# Side-chain substitutions in a minibinder against a bacterial tetratricopeptide repeat protein

The target is a bacterial tetratricopeptide repeat protein.

Target sequence: MSLKKIPDYNLKQKILYVDHSTAETLQNYGDLFYAEGNYSDALDFYQKAKFTEGLQKIKNIALETGDTMLFQRVAKALSWEPASADWENLARTALNLKKYLFARHALEKTRNEELLNSLKQIMQAEEHEKIS

Starting binder sequence: MSPEEQFNKSKSLYEEAAKLQSPNLFKIDDAYQEVKEQFKKIFQTNDPKLKKKLSKKVDKLIKKMKKLLAQ

The two are predicted to dock like this:
């Protein structure tokens, strides 16, 4: 049984940036962080490992949670240029989850100015109602 | 502040910004990614003078994140 503990900060940095860790080792540490819901650290390990399947899982998490920032980072890690429809879907999910800043940022990626302006008005109205 | 404490503080500031939907969240994330890059460099060097210089850069980035979060 190759039991791996979540590395502390120093061990994590050594594994990522000093050791010549194998892709399998990096992937296994990424899986530990993924299981804890620490997708940012999991992404760092998966990217170093070039573990595309893990990066795709993090992309799906970002899409399902409306997390524009995580989505942006994982798209870069995949060397993938998301289509306008991908940003629009992310924005709708973020809006439904009341993540208005994430929704706005995703909409600004779409270059569809009519849609952006329409959704900005909706987001402003909903944000005002929730704050009050 | 130790490098571990600096990292944990920067991570905490980022997480708080995300939870609060800070209007500066993306600028705070940019600073947080730069913090991570400085720690990569800190961990890769054995030169204590360079480590101290980079740690001071991290302190400046944390101050920037705090300022941005307060806006």
């Amino acid at each position: 049984m190759s039991l791996k503990k979540i590395p502390d900060y120093n061990l994590k940095q050594k594994i990522l940036y000093v050791d010549h860790s194998t892709a399998e080792t990096l992937q296994n540490y990424g899986d530990l962080f993924y299981a804890e819901g620490n997708y940012s650290d999991a992404l760092d390990f998966y990217q170093k490992a070039k573990f595309t399947e893990g990066l795709q899982k993090i992309k799906n998490i970002a899409l399902e949670t409306g997390d524009t920032m995580l989505f942006q980072r994982v798209a870069k890690a995949l060397s993938w240029e998301p289509a306008s429809a991908d940003w629009e879907n992310l924005a709708r999910t973020a809006l439904n989850l009341k993540k208005y800043l994430f929704a706005r940022h995703a909409l600004e990626k779409t270059r569809n100015e009519e849609l952006l302006n329409s959704l900005k008005q909706i987001m402003q109205a909903e944000e005002h109602e929730k704050i009050s | 502040m130790s490098p571990e404490e600096q990292f944990n503080k920067s991570k905490s500031l980022y997480e708080e910004a995300a939870k609060l939907q800070s209007p500066n969240l993306f600028k705070i994330d940019d600073a947080y990614q730069e913090v991570k890059e400085q720690f990569k460099k800190i961990f890769q060097t054995n030169d204590p003078k360079l480590k101290k210089k980079l740690s001071k850069k991290v302190d400046k980035l944390i101050k920037k994140m705090k300022k941005l979060l307060a806006q």

All structures and binding outcomes described here are computational predictions, not measurements.

## The binder helices facing target Met69 and Tyr17

Asp29 to Leu, in helix 2 of the binder, is predicted to weaken binding relative to the starting design, which serves as the reference until a variant improves on it. Asp29 rests against target Met69, whereas the leucine variant cannot be placed on the target with confidence. An aliphatic side chain might seem a natural partner for methionine, but hydrophobicity alone appears insufficient here.

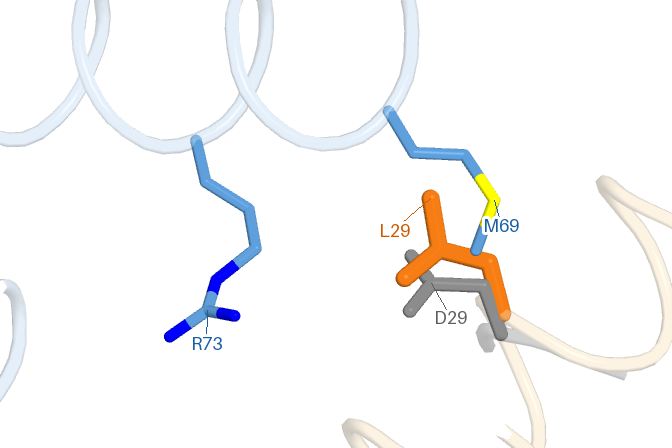
Binder Asp29 to Leu, with the old side chain in gray, the new one in orange, and target Met69 and Arg73 in blue. These views use one predicted model apiece and draw its polar contacts as dashes; the discussion ignores those that don't recur across predictions.

If Gln33 in binder helix 2 is changed to Tyr, predicted binding is poorer. Gln33 only grazes target Arg73, and the variant has no reliable binding geometry. With so little contact to lose, the cost may come from accommodating a bulky ring. Gln33 is kept.

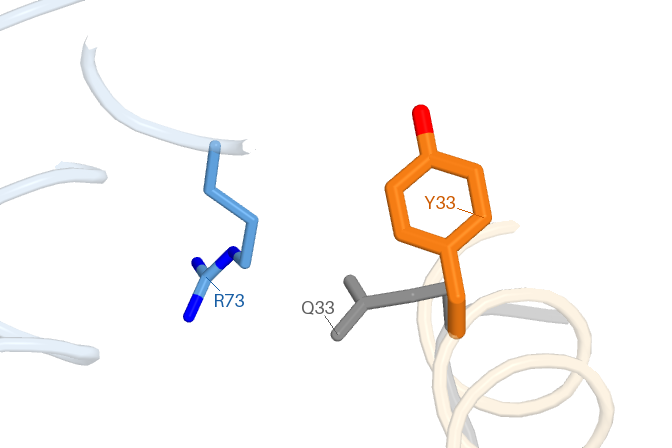
Binder Gln33 to Tyr, shown with target Arg73.

For the binder carrying Tyr14 to Met, in helix 1, the modelled association is about on par with the reference. Both side chains lie against target Met69, which suggests that a flexible nonpolar chain can supply this contact about as well as a phenol ring. The substitution is not carried forward.

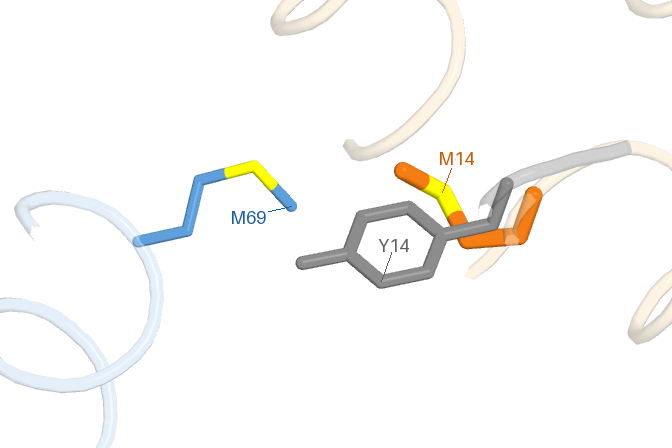
Binder Tyr14 to Met, shown with target Met69.

With Lys40 to Tyr introduced in binder helix 2, the predicted affinity falls. Lys40 lies against target Tyr17, and the variant's placement is too uncertain to assign new contacts. The flexible methylene chain of lysine may settle against the target ring in a way that a rigid aromatic group cannot. Lys40 stays.

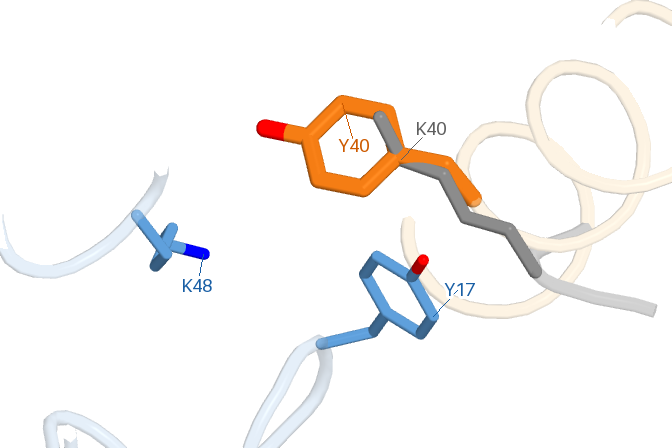
Binder Lys40 to Tyr, shown with target Tyr17 and Lys48.

Phe43 to Gln, further along helix 2, is expected to make the binder bind worse. Phe43 covers target Asn10 and Gln13, while the glutamine variant yields no dependable model of the complex. Although both target residues are polar, they seem better served by a broad, flat ring than by another amide. The reference is unchanged.

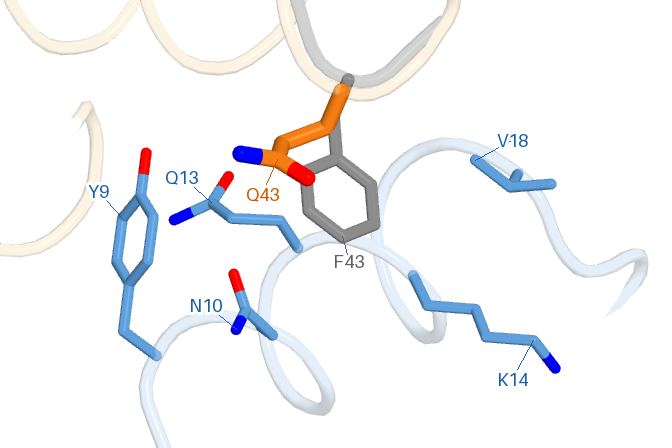
Binder Phe43 to Gln, laid onto the earlier design's pose, with target Tyr9, Asn10, Gln13, Lys14 and Val18.

## The patch around target Met69 and Phe102

When the binder acquires Asp29 to Tyr in helix 2, the complex is predicted to be far more stable. Tyr29 meets target Met69, as the aspartate did, but offers an aromatic face, a common partner for methionine sulfur, while retaining a polar tip. Elsewhere, binder Ala18 and Gln21 come into contact with target Phe102, Gln21 gains a hydrogen bond to that residue's backbone, and binder Phe26 loses its contact with target Thr68. The benefit may therefore reflect better seating of the whole region as well as local chemistry. This variant becomes the reference.

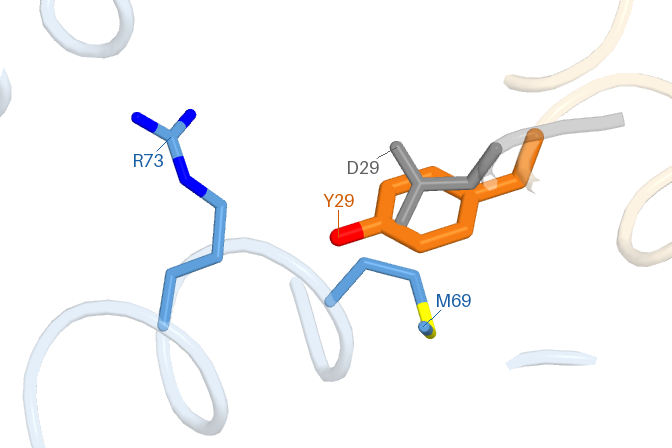
Binder Asp29 to Tyr, shown with target Met69 and Arg73.

Ala18 to Ile, in binder helix 1, greatly weakens predicted binding. Ala18 sits against target Phe102 in the reference, and with isoleucine the binder has no well-defined position. A plausible reading is that the space beside the ring admits a methyl group but not a larger, branched side chain. Ala18 is retained.

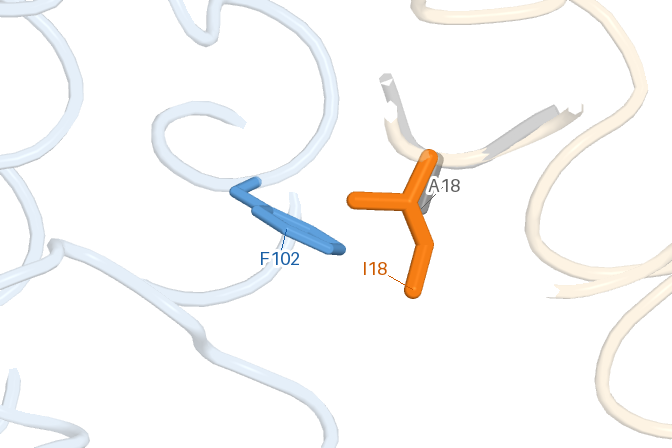
Binder Ala18 to Ile, shown with target Phe102.

If Tyr29 in binder helix 2 is changed to Phe, binding is expected to be far poorer. Tyr29 contacts target Met69, but the variant's contacts cannot be assigned reliably. The two side chains differ only by a hydroxyl, which points to a role for that group, although no hydrogen bond to the target is seen that would explain it. The reference keeps Tyr29.

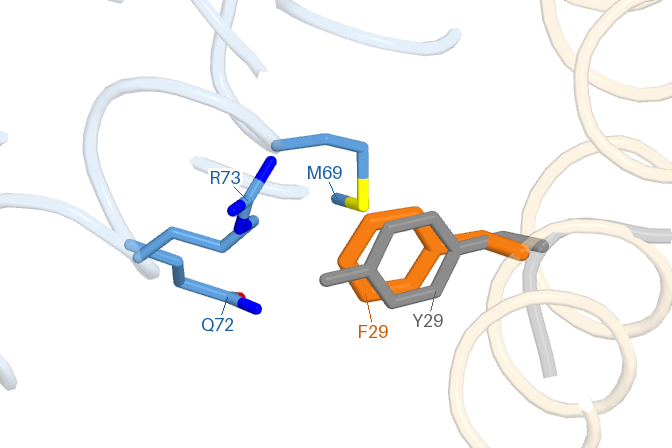
Binder Tyr29 to Phe, shown with target Met69, Gln72 and Arg73.

## The target surface from Tyr9 to Val18

For the binder carrying Glu4 to Tyr, near the start of helix 1, the modelled association is strongly disfavored relative to the reference. Glu4 lies alongside target Tyr9, and no trustworthy arrangement emerges for the variant. Pairing aromatic rings is often favorable, but here the reach, flexibility or charge of glutamate may matter more. Glu4 stays.

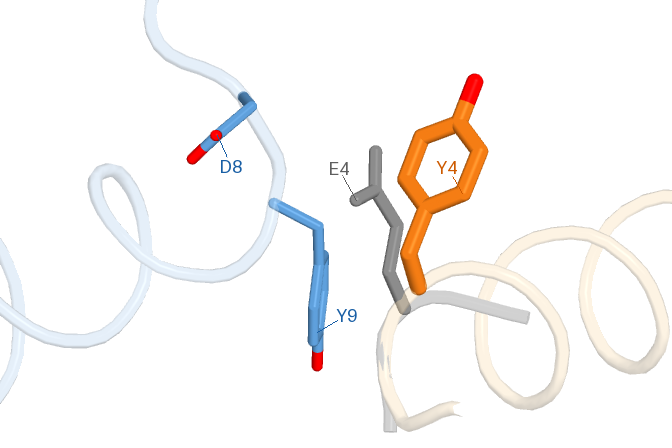
Binder Glu4 to Tyr, shown with target Asp8 and Tyr9.

With Gln44 to Phe introduced in binder helix 2, the computed affinity falls sharply. Gln44 only brushes target Tyr17, whereas Phe44 rests on both Tyr17 and Val18. Binder Phe43 gains contact with target Lys14 and Val18 but leaves Tyr9, and binder Glu4 gains a hydrogen bond to the Tyr9 backbone. Meanwhile, the salt bridge between binder Lys36 and target Asp44 is lost. The added packing may thus come at the expense of more valuable interactions, and the substitution is not kept.

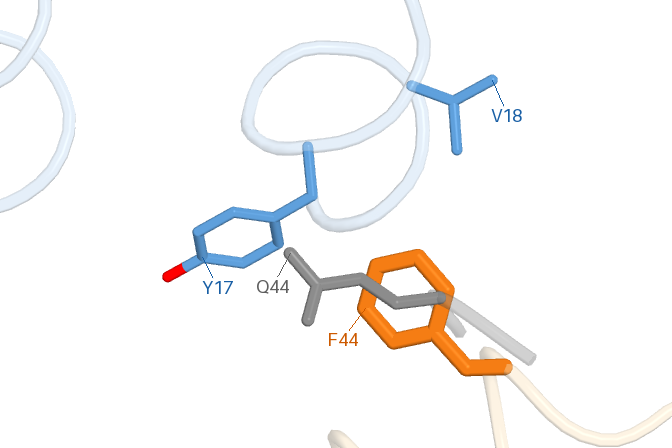
Binder Gln44 to Phe, shown with target Tyr17 and Val18.

## The start of binder helix 2 and the contacts with target Tyr9

Phe26 to Ile, early in helix 2, is predicted to make the binder bind better. Phe26 touches target Met69, Leu101, Phe102 and His105, of which Ile26 retains only Met69 and His105. The contacts alone do not explain the gain, though a more compact hydrophobic side chain may fit this largely nonpolar patch with less strain. The variant, carrying Ile26 and Tyr29, becomes the reference.

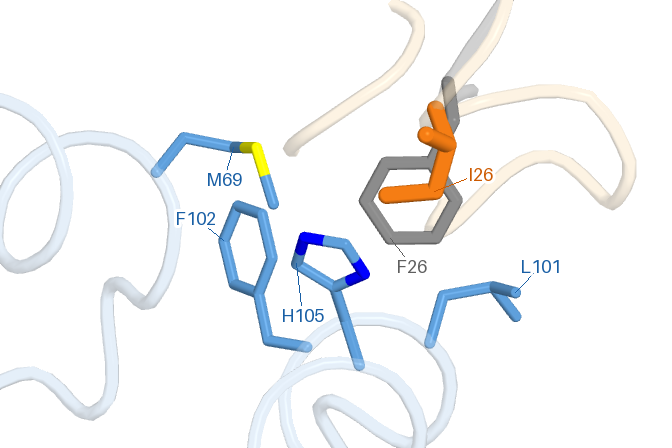
Binder Phe26 to Ile, shown with target Met69, Leu101, Phe102 and His105.

When the binder acquires Leu25 to Phe at the adjacent position, the complex is expected to be much less stable. Leu25 nestles against target Leu101 and Phe102, while the phenylalanine variant finds no convincing placement. Both side chains are hydrophobic, so the likely difficulty is the size or shape of the ring. Leu25 is retained.

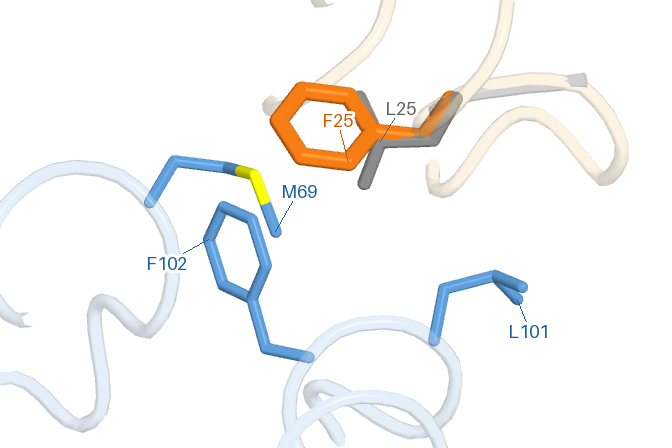
Binder Leu25 to Phe, laid onto the earlier design's pose, with target Met69, Leu101 and Phe102.

Glu4 to Asn, in binder helix 1, weakens the modelled binding. Asn4 still contacts target Tyr9. Elsewhere, binder Phe43 gains contact with target Val18, and binder Phe7 loses contact with target Lys12. Since both tyrosine and asparagine fare worse than glutamate, a flexible, negatively charged side chain may be preferred, although no salt bridge to the target is seen here. The reference is unchanged.

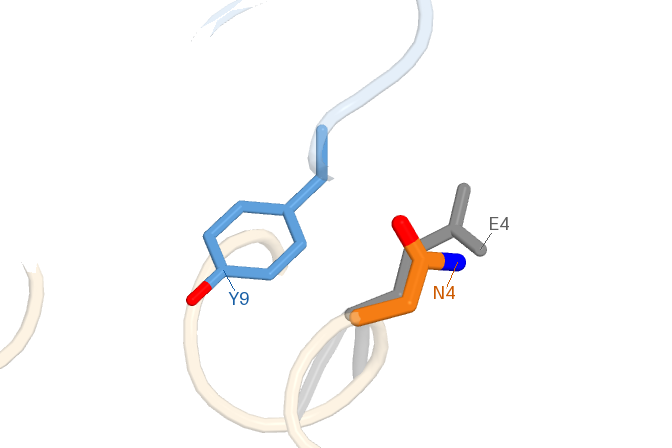
Binder Glu4 to Asn, shown with target Tyr9.

If Tyr29 to Phe is made in the binder that now carries Ile26, predicted binding is poorer. In this background both rings lie against target Met69 and Arg73, so the contacts do not account for the difference. The penalty is smaller than it was alongside Phe26, but it again suggests that the hydroxyl contributes, perhaps by suiting the polar surroundings of Arg73. Tyr29 stays.

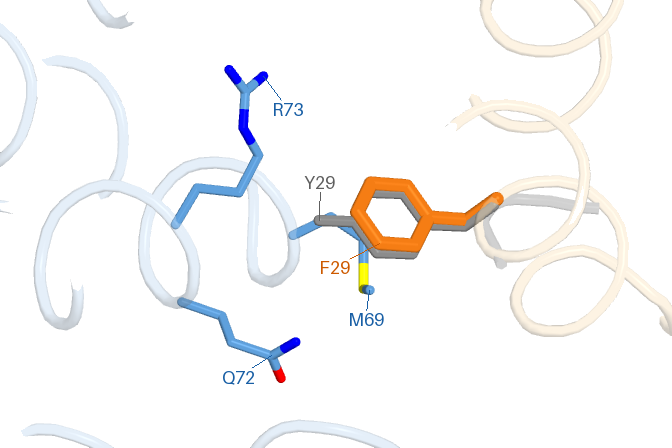
Binder Tyr29 to Phe, shown with target Met69, Gln72 and Arg73.

For the binder carrying Phe39 to His, in helix 2, the computed association is favored over the reference. Phe39 leans on target Tyr9, and His39 preserves that contact while adding a hydrogen bond to the same residue. The imidazole ring offers both a flat surface and polar nitrogens, which probably accounts for the gain. Binder Phe7 loses contact with target Lys12 here too, so that loss alone is unlikely to explain the Asn4 result. The variant with Ile26, Tyr29 and His39 becomes the reference.

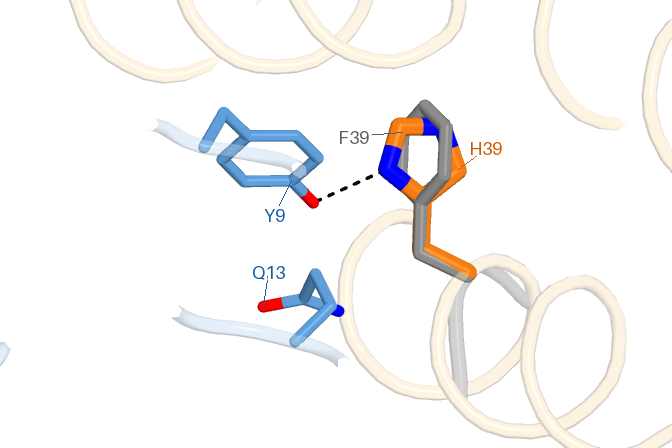
Binder Phe39 to His, shown with target Tyr9 and Gln13.

With Pro3 to Phe introduced at the start of binder helix 1, the predicted affinity holds roughly steady. Pro3 sits against target Tyr9, whereas the larger Phe3 only skims it. This peripheral contact appears to contribute little, and Pro3 is kept.

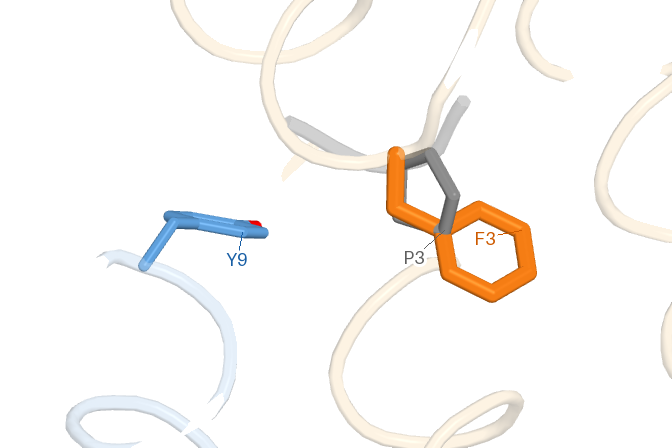
Binder Pro3 to Phe, shown with target Tyr9.

Pro23 to Ile, in the loop leading into binder helix 2, is expected to make little difference to binding. Either residue makes only glancing contact with target Leu101 and Arg104, so the added hydrophobic surface probably remains largely unburied. The substitution is not carried forward.

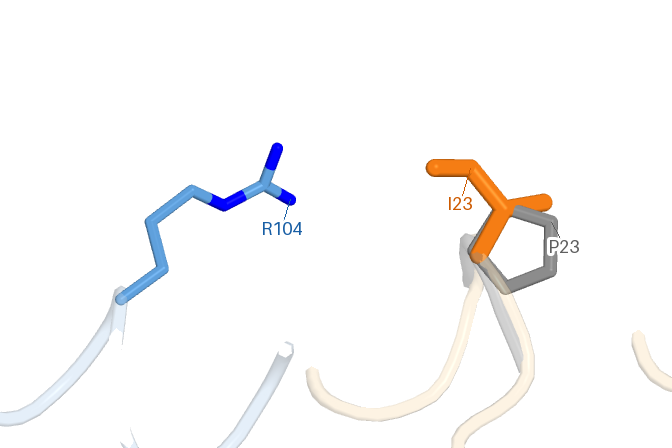
Binder Pro23 to Ile, shown with target Arg104.

## The interface as a whole

The best design in the series combines Phe26 to Ile, Asp29 to Tyr and Phe39 to His. It is predicted to bind far better than the starting design, and its interface is modelled with confidence.

Final binder sequence: MSPEEQFNKSKSLYEEAAKLQSPNLIKIYDAYQEVKEQHKKIFQTNDPKLKKKLSKKVDKLIKKMKKLLAQ

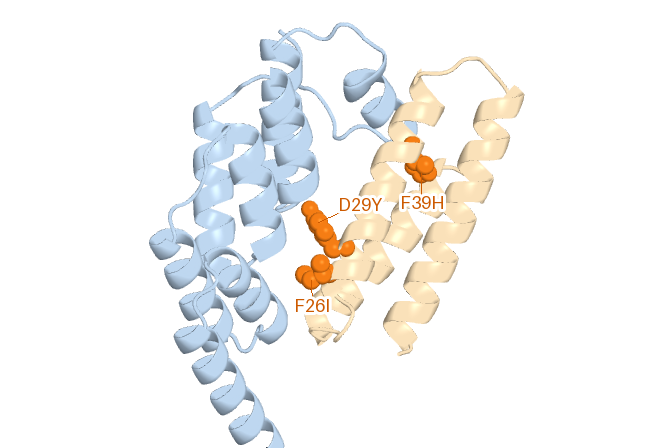
The whole final complex, with the target in pale blue, the binder in pale orange, and the side chains that differ from the start as orange spheres.

Around target Met69, Leu101, Phe102 and His105, the predictions favor closely fitted, largely nonpolar side chains. Binder position 29 does best with tyrosine, whose ring and hydroxyl are not matched by aspartate, leucine or phenylalanine. Its neighbors favor modest bulk: alanine over isoleucine at 18, leucine over phenylalanine at 25, and isoleucine over phenylalanine at 26. Binder Gln21 hydrogen bonds to the backbone of target Tyr100, Leu101 and Phe102, although no variant tests its contribution.

Along target Tyr9 to Tyr17, the predictions favor a ring that can hydrogen bond at binder position 39, together with Glu4, Lys40, Phe43 and Gln44. The salt bridge from binder Lys36 to target Asp44 also appears worth preserving, though the evidence is indirect and Lys36 lies near the like charge of target Arg73. Binder positions 3, 14 and 23 each tolerate the substitution tried, without gain. The predictions argue against replacing Phe43 with glutamine or Glu4 with asparagine, and against adding large aromatic side chains at binder positions 4, 25, 33, 40 and 44.